# Side chain choices for a minibinder against sigma-24

The surface that the binder covered on RNA polymerase subunit sigma-24, from Bacteroidota, was a largely helical patch in the protein's C-terminal half, with hydrophobic side chains set among charged ones and a short loop alongside.

Target sequence: MEIDPKLIKDCQNGNRKAQFALYRLCYPLLMGVCLRYRKNEPDAAAMLNQAFLKILDNLDRLPGHVPFAAWAKRITINTLIDDFRKNRKVKELIASTSIQDLPEAQGGVDYNEADKQFDAEQLEGFIRQLPPMSSKVFNLFAIDGYPHTEISKMLDISEGTSRWHLASARKKLQEMIRNAMNASKIV

Starting minibinder, 64 residues: MKSKEELKEIIRENIRRHGTAKMDEEDISELADALRRDLLAARIFFFAFGFTPAFFEEIVRAMQ

Backbone model:
């Protein structure tokens, strides 16, 4: 997506109509990113709104050679990962006071699905069933294209740990995909 | 747009060149269908089987 440079300049000047126009143009792209990390639509929209405020605050830092969409997506992903990192810290504190460990994954593959071809929604569902850190590493590396050197900094883990999570995610995803393929054949 | 059989051959050539994926013909067929239908699904499927971003970009370029 290409954004009119005049629209960017008007947003930088505080023009509220321009800012709402930019928000509407970004919404489909950025909401798609947020939904990969958050299945709950209200939570994804809240994250998008937080990310958009950061986008507006940082328009003067947009590099001239970087497409706006790529730059805005990076800010949005950083917002999502910062929130995950903060919630992981809180979850670890809660775990130290309780034994409960709550993955985000929903159970169950629907084996009665008539459509035998995988779409992105089904595969994103498998990714969400992964352990939370492995899910984030897979999203960042495989979908969003981050190298392990950046992922390690974003998630506050070692590069070796990042590589381990990717390998673990791949193994589990292959199992989920193969099981779904076999289940559709039985029908 | 390339045919499903042309896409399958592009995928096979990439596997031979890089030698890292454990995909059978059914996996290759499913990936080819995804490439024609839904690039995000294809990307997820592709990376689940151990490919890198560079290999996926190579396949996407070959489709065009």
């Amino acid at each position: 997506m290409e954004i009119d440079p005049k629209l960017i300049k008007d947003c930088q000047n505080g023009n509220r109509k321009a800012q709402f126009a930019l928000y509407r143009l970004c919404y489909p792209l950025l909401m798609g990113v947020c939904l990969r990390y958050r299945k709950n639509e209200p939570d994804a929209a809240a994250m998008l709104n937080q990310a958009f405020l950061k986008i507006l605050d940082n328009l003067d830092r947009l590099p001239g050679h970087v497409p706006f969409a790529a730059w805005a997506k990076r800010i949005t992903i950083n917002t999502l990962i910062d929130d995950f990192r903060k919630n992981r810290k809180v979850k670890e504190l809660i775990a130290s006071t309780s034994i409960q460990d709550l993955p985000e994954a929903q159970g169950g593959v629907d084996y009665n699905e008539a459509d035998k071809q995988f779409d992105a929604e089904q595969l994103e569902g498998f990714i969400r069933q992964l352990p939370p850190m492995s899910s984030k590493v897979f999203n960042l590396f495989a979908i969003d294209g981050y190298p392990h050197t950046e992922i390690s900094k974003m998630l506050d883990i070692s590069e070796g740990t990042s590589r381990w999570h990717l390998a673990s995610a791949r193994k589990k995803l292959q199992e989920m995909i193969r099981n779904a393929m076999n289940a559709s054949k039985i029908v | 747009m390339k045919s499903k059989e042309e896409l399958k051959e592009i995928i096979r050539e990439n596997i031979r060149r890089h030698g890292t994926a454990k995909m059978d013909e059914e996996d290759i067929s499913e990936l080819a269908d995804a490439l024609r239908r839904d690039l995000l699904a294809a990307r997820i499927f592709f990376f689940a089987f151990g490919f890198t971003p560079a290999f996926f970009e190579e396949i996407v370029r070959a489709m065009q």

The binder's third helix supplied most of the interface, lying against target residues that included L123, I127, F138, L173 and I177. Its second helix met the target loop at Q117 and F118 and also reached R178, M181 and K185. Throughout, residues numbered above 100 belong to the target and the rest to the binder.

Every structure, and every gain, loss or lack of change, was computed rather than measured. Each round compared a variant with the parent sequence, the best design up to that point.

## Round 1: A48Q

The mutation A48Q was expected to hurt. In the parent sequence, this third-helix alanine rested against target L173 while its backbone hydrogen-bonded to Q174. The variant could not be placed reliably on the target, so its contacts were unknown. A site that suited a methyl group probably had little room for a longer, polar side chain.

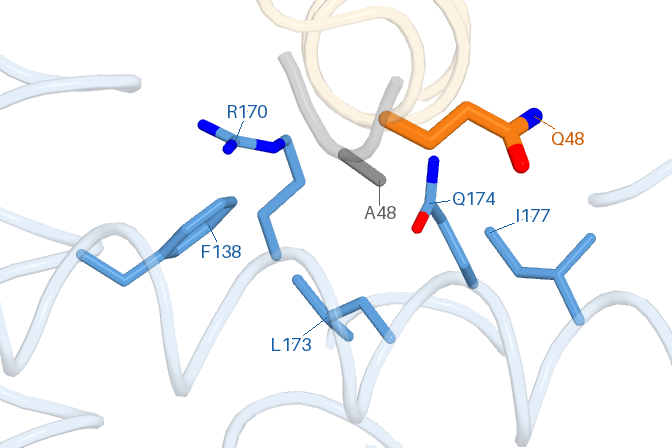
A48Q among target F138, R170, L173, Q174 and I177, with the old side chain gray, the new one orange and target residues blue. Here and below, any dashes link polar atoms that lie close in one sampled model; a bond that most other predictions lack is treated as absent in the text.

## Round 2: R37P+I44L

Together, R37P+I44L were expected to hurt. Binder R37 had hydrogen-bonded to target Q117 and the backbone of F118, and I44 had nestled against L123, I127 and I143. No dependable model of the new complex emerged. Proline lacks arginine's hydrogen-bond donors and can distort a helix, while leucine branches differently from isoleucine, so either mutation could have been responsible.

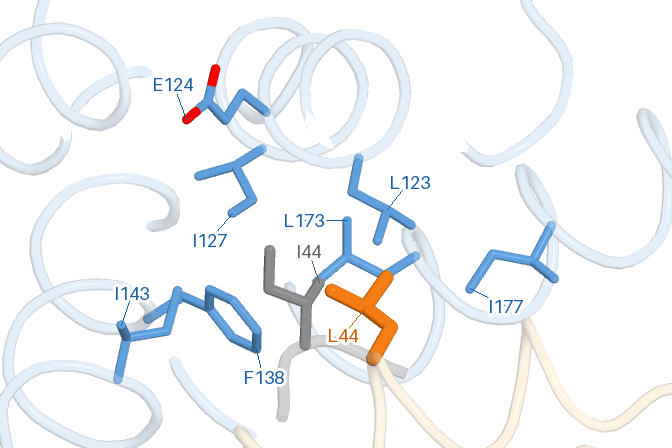
I44L with target L123, E124, I127, F138, I143, L173 and I177.

## Round 3: F47Y+F49R

The pair F47Y+F49R was also expected to hurt. Binder F47 had lain against target F138 and A142, and F49 against Q174, I177 and R178. The variant's position on the target was uncertain. Adding a hydroxyl and a positive charge to a mostly nonpolar helix face may have been costly, but the two effects could not be separated.

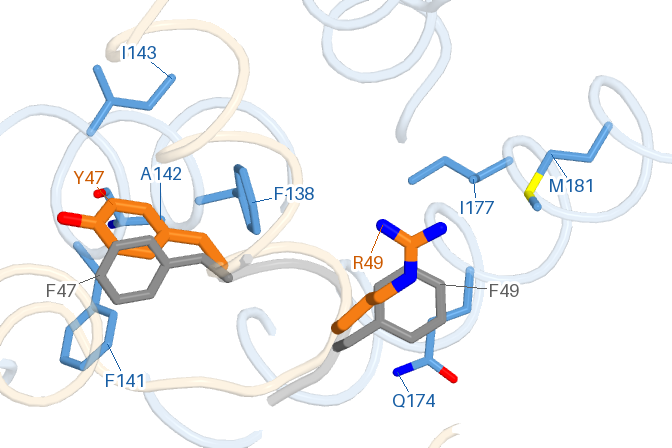
F47Y+F49R laid onto the earlier design's pose, with target residues including F138, A142, Q174 and I177.

## Round 4: E30L+A34L

The combination E30L+A34L was expected to help greatly. On the binder's second helix, E30 had touched target F118 and hydrogen-bonded to its backbone, whereas A34 had made no lasting contact. Afterwards both leucines lay against F118, and L30 also reached M181.

Covering an aromatic ring and a methionine with nonpolar side chains plausibly outweighed the lost hydrogen bond, although neither leucine was tested alone. Both were carried forward in the new parent sequence.

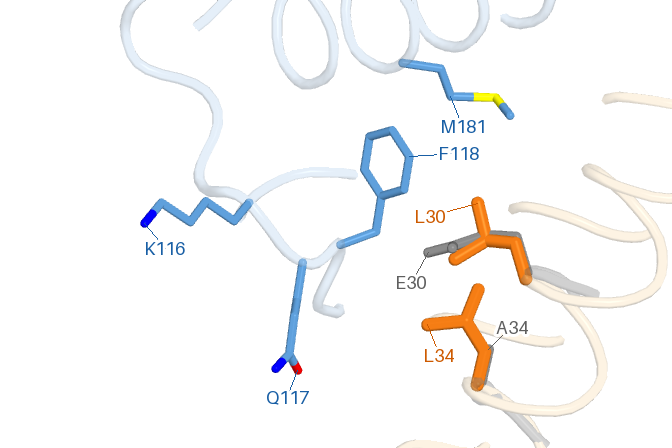
E30L+A34L beside target K116, Q117, F118 and M181.

## Round 5: K22R

Little change was expected from K22R. The lysine, in a binder loop, only grazed target R178, and arginine did the same. Elsewhere, binder F47 gained contacts with target F141, L166 and R170, but these brought no clear benefit, and K22 was retained.

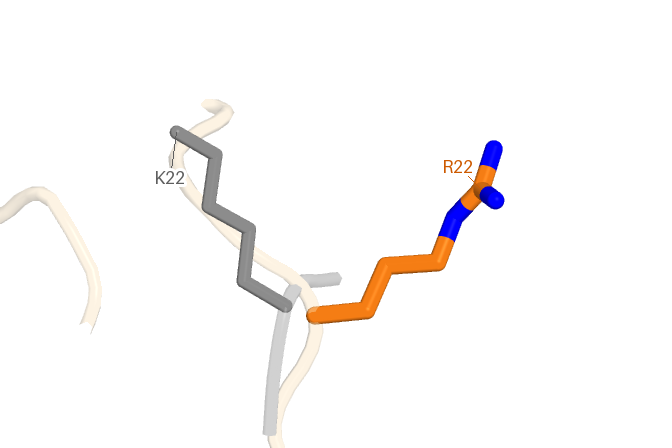
K22R, with no target residue close enough to be drawn.

## Round 6: D27E

D27E was expected to help. The aspartate on the binder's second helix had formed a salt bridge with target R178. Glutamate preserved it and also touched M181, while binder F47 gained a contact with F141. The extra methylene probably let the side chain meet the methionine without giving up its charged partner. E27 joined the parent sequence.

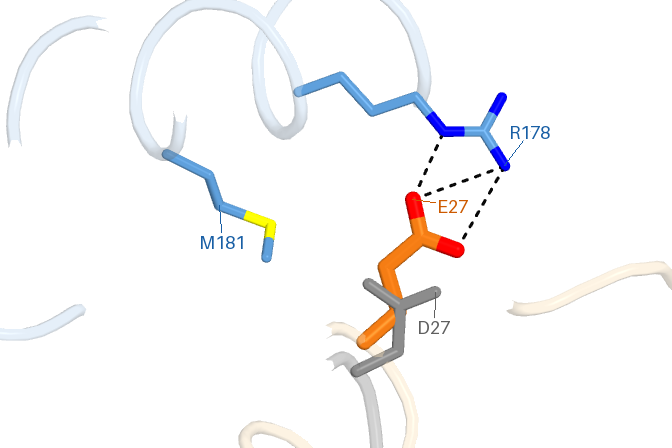
D27E beside target R178 and M181.

## Round 7: K22Y

The mutation K22Y was expected neither to help nor to hurt. In the current parent sequence, the backbone of K22 hydrogen-bonded to target R178, which tyrosine merely brushed. As with arginine, the result suggested that this loop side chain contributed little, and lysine stayed.

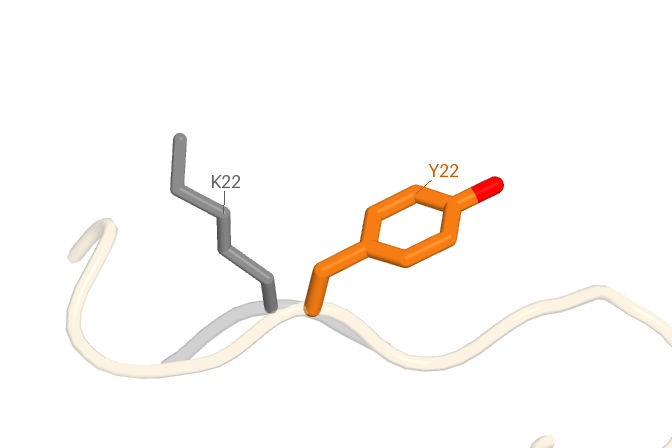
K22Y, with no target residue near enough to appear.

## Round 8: D38N

D38N was expected to hurt and was not kept. From the loop between the binder's second and third helices, D38 had hydrogen-bonded to the backbone of target A120. Asparagine scarcely met A120, and neighboring R37 lost its hydrogen bond to the backbone of F118.

Target A120 lay at the start of a helix, where exposed backbone NH groups generally favor a negatively charged acceptor. That could explain why a neutral amide of similar size was a poor substitute.

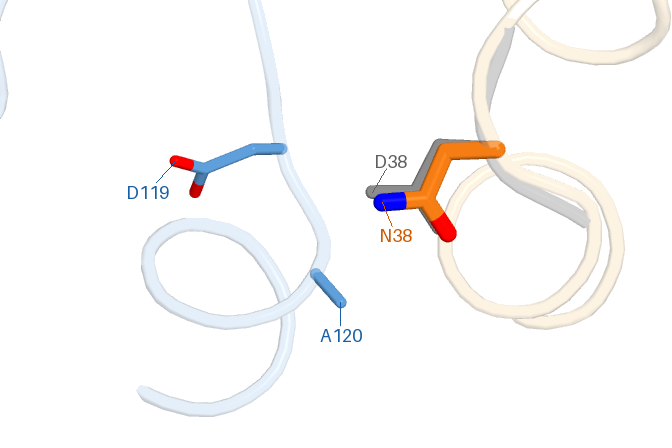
D38N next to target D119 and A120.

## Round 9: L40I

On the third helix, L40I was expected to hurt. Both isomers touched target A120, so the differences lay elsewhere. Binder I44 exchanged its contact with I143 for one with E124, and both F47 and P53 lost touch with F141. Branching closer to the backbone may have shifted how the helix sat on the target.

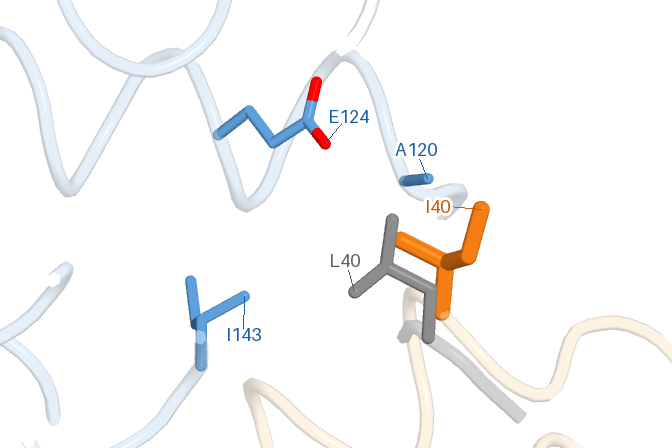
L40I with target A120, E124 and I143.

## Round 10: D38W

D38W was expected to hurt severely. It removed the carboxylate that had bonded to the backbone of target A120, and no trustworthy arrangement of the complex was obtained. Tryptophan's bulk probably compounded that loss, consistent with a larger penalty than asparagine had incurred.

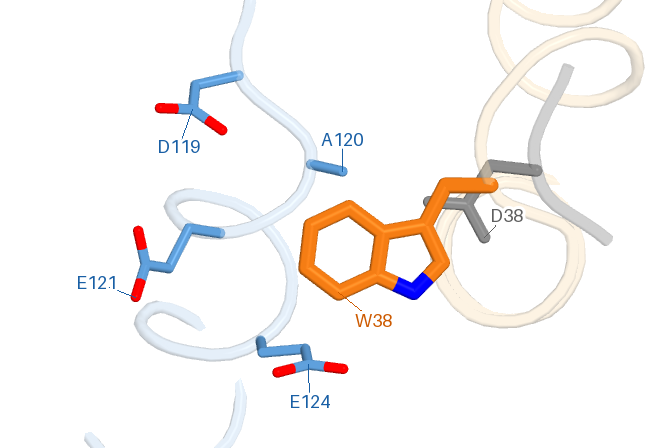
D38W near target D119, A120, E121 and E124.

## Round 11: L40D

The mutation L40D was expected to hurt. Leucine had rested on target A120, but aspartate hardly reached it. Binder R43 lost its hydrogen bond to the backbone of A142, I44 lost I143, and F47 traded F141 for I143. A short acid near target E124 was probably ill suited here, and the earlier isoleucine result suggested that leucine's shape mattered as well as its hydrophobicity.

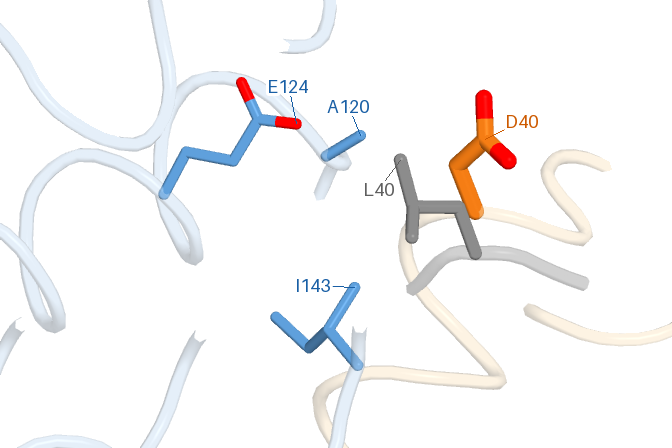
L40D with target A120, E124 and I143.

## Round 12: L40R+A41I

Combined, L40R+A41I were expected to hurt greatly. Position 40 exchanged its contact with target A120 for a salt bridge to E124, while I41 kept alanine's contacts with D119 and A120 and added L123. However, binder D38 and R43 lost their hydrogen bonds to the target backbone, and F47 parted from F141.

The larger side chains may have propped the helix out of position, so that local gains came at the expense of the wider interface. Neither mutation could be blamed alone, and both were dropped.

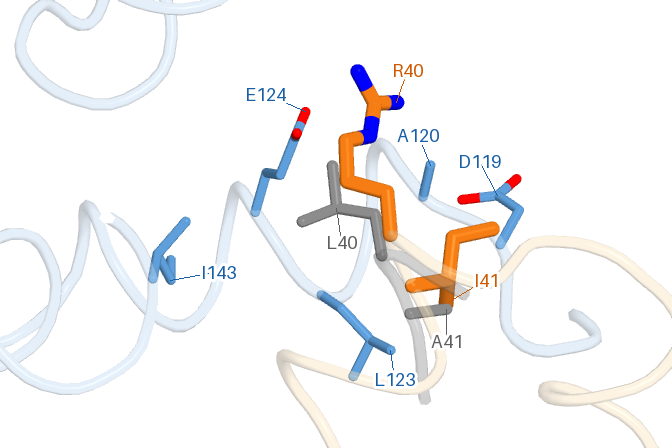
L40R+A41I among target D119, A120, L123, E124 and I143.

## Round 13: E26R

No appreciable effect was expected from E26R. On the second helix, glutamate had touched target M181 and formed a salt bridge with K185. Arginine still touched M181 but replaced the bridge with hydrogen bonds to N182 and the M181 backbone. The exchange appeared roughly even, and E26 remained.

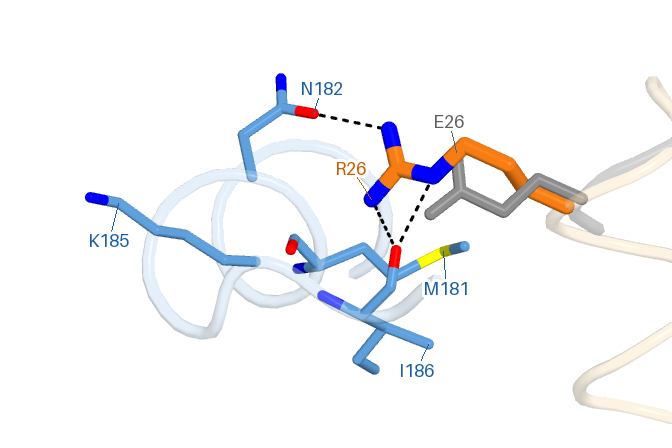
E26R beside target M181, N182, K185 and I186.

## Round 14: F47V

F47V was expected to help. Valine kept phenylalanine's contacts with target F138, F141 and A142, along with the hydrogen bond from its own backbone to R170. The gains appeared at other binder residues: L40 reached I143, I44 reached F138, and P53 reached A142. A smaller nonpolar side chain may have let the surrounding surfaces settle closer together. V47 entered the parent sequence.

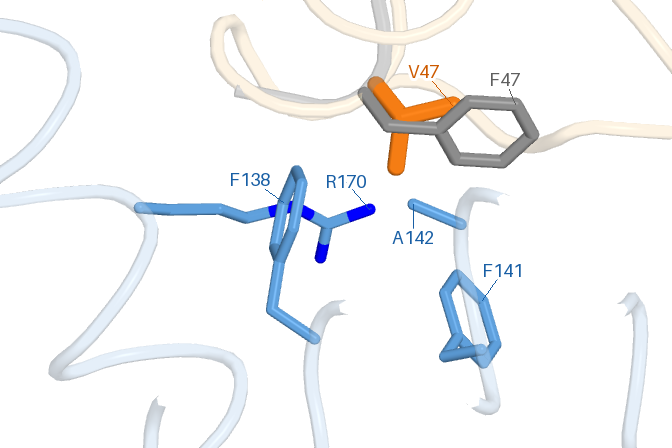
F47V with target F138, F141, A142 and R170.

## Round 15: F49Y

The expected effect of F49Y was neutral. Tyrosine maintained the ring's contacts with target Q174 and I177 but not with R178. Its hydroxyl formed no hydrogen bond to the target and apparently added little, so F49 was retained.

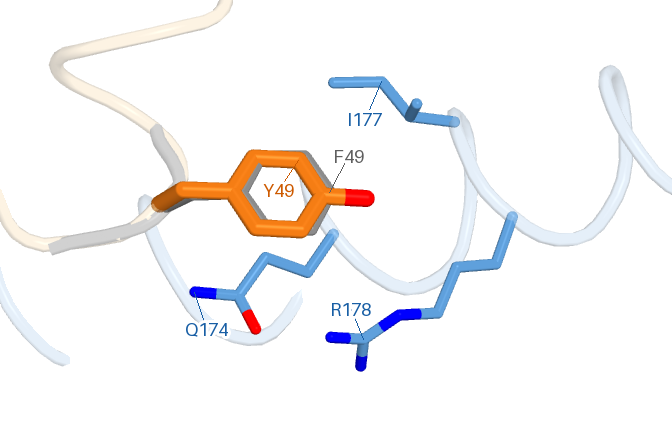
F49Y beside target Q174, I177 and R178.

## Round 16: F49M

F49M was expected to make little difference. Of phenylalanine's target partners, Q174, I177 and R178, methionine kept only Q174, and binder E27 also lost its contact with M181. The contacts did not explain why these losses were tolerated. The parent sequence was unchanged.

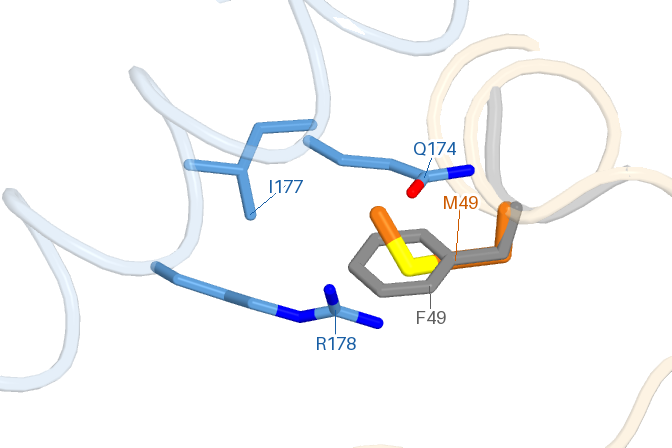
F49M beside target Q174, I177 and R178.

## The best design and what the target favored

The best design carried D27E+E30L+A34L+F47V. Together these mutations were expected to help greatly relative to the start, and the interface was predicted with confidence.

Final sequence: MKSKEELKEIIRENIRRHGTAKMDEEEISLLADLLRRDLLAARIFFVAFGFTPAFFEEIVRAMQ

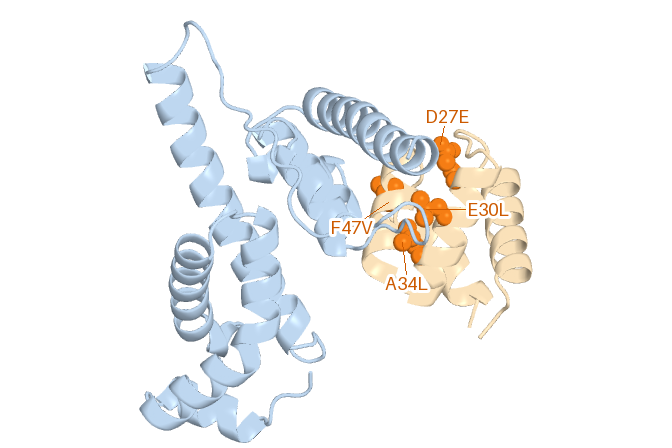
The whole final complex, with the target pale blue, the binder pale orange and side chains that differ from the start as orange spheres.

The predictions favored a closely fitting, nonpolar face on the binder's third helix: leucine at 40 against target A120, I44 against L123, I127, F138 and I143, a compact valine at 47, and alanine at 48 against L173. On the second helix, they favored paired leucines at 30 and 34 over target F118, and glutamate at 27 to reach both R178 and M181. Aspartate was preferred at 38, where it joined R37 and R43 in hydrogen-bonding to the target backbone. Binder positions 22, 26 and 49 tolerated the single mutations tried.

The same predictions argued against replacing D38 or L40, even with close relatives, and against glutamine at 48. They also disfavored R37P+I44L, F47Y+F49R and L40R+A41I as pairs. Overall, they favored added hydrophobic contact that left the third helix seated and its anchoring hydrogen bonds intact.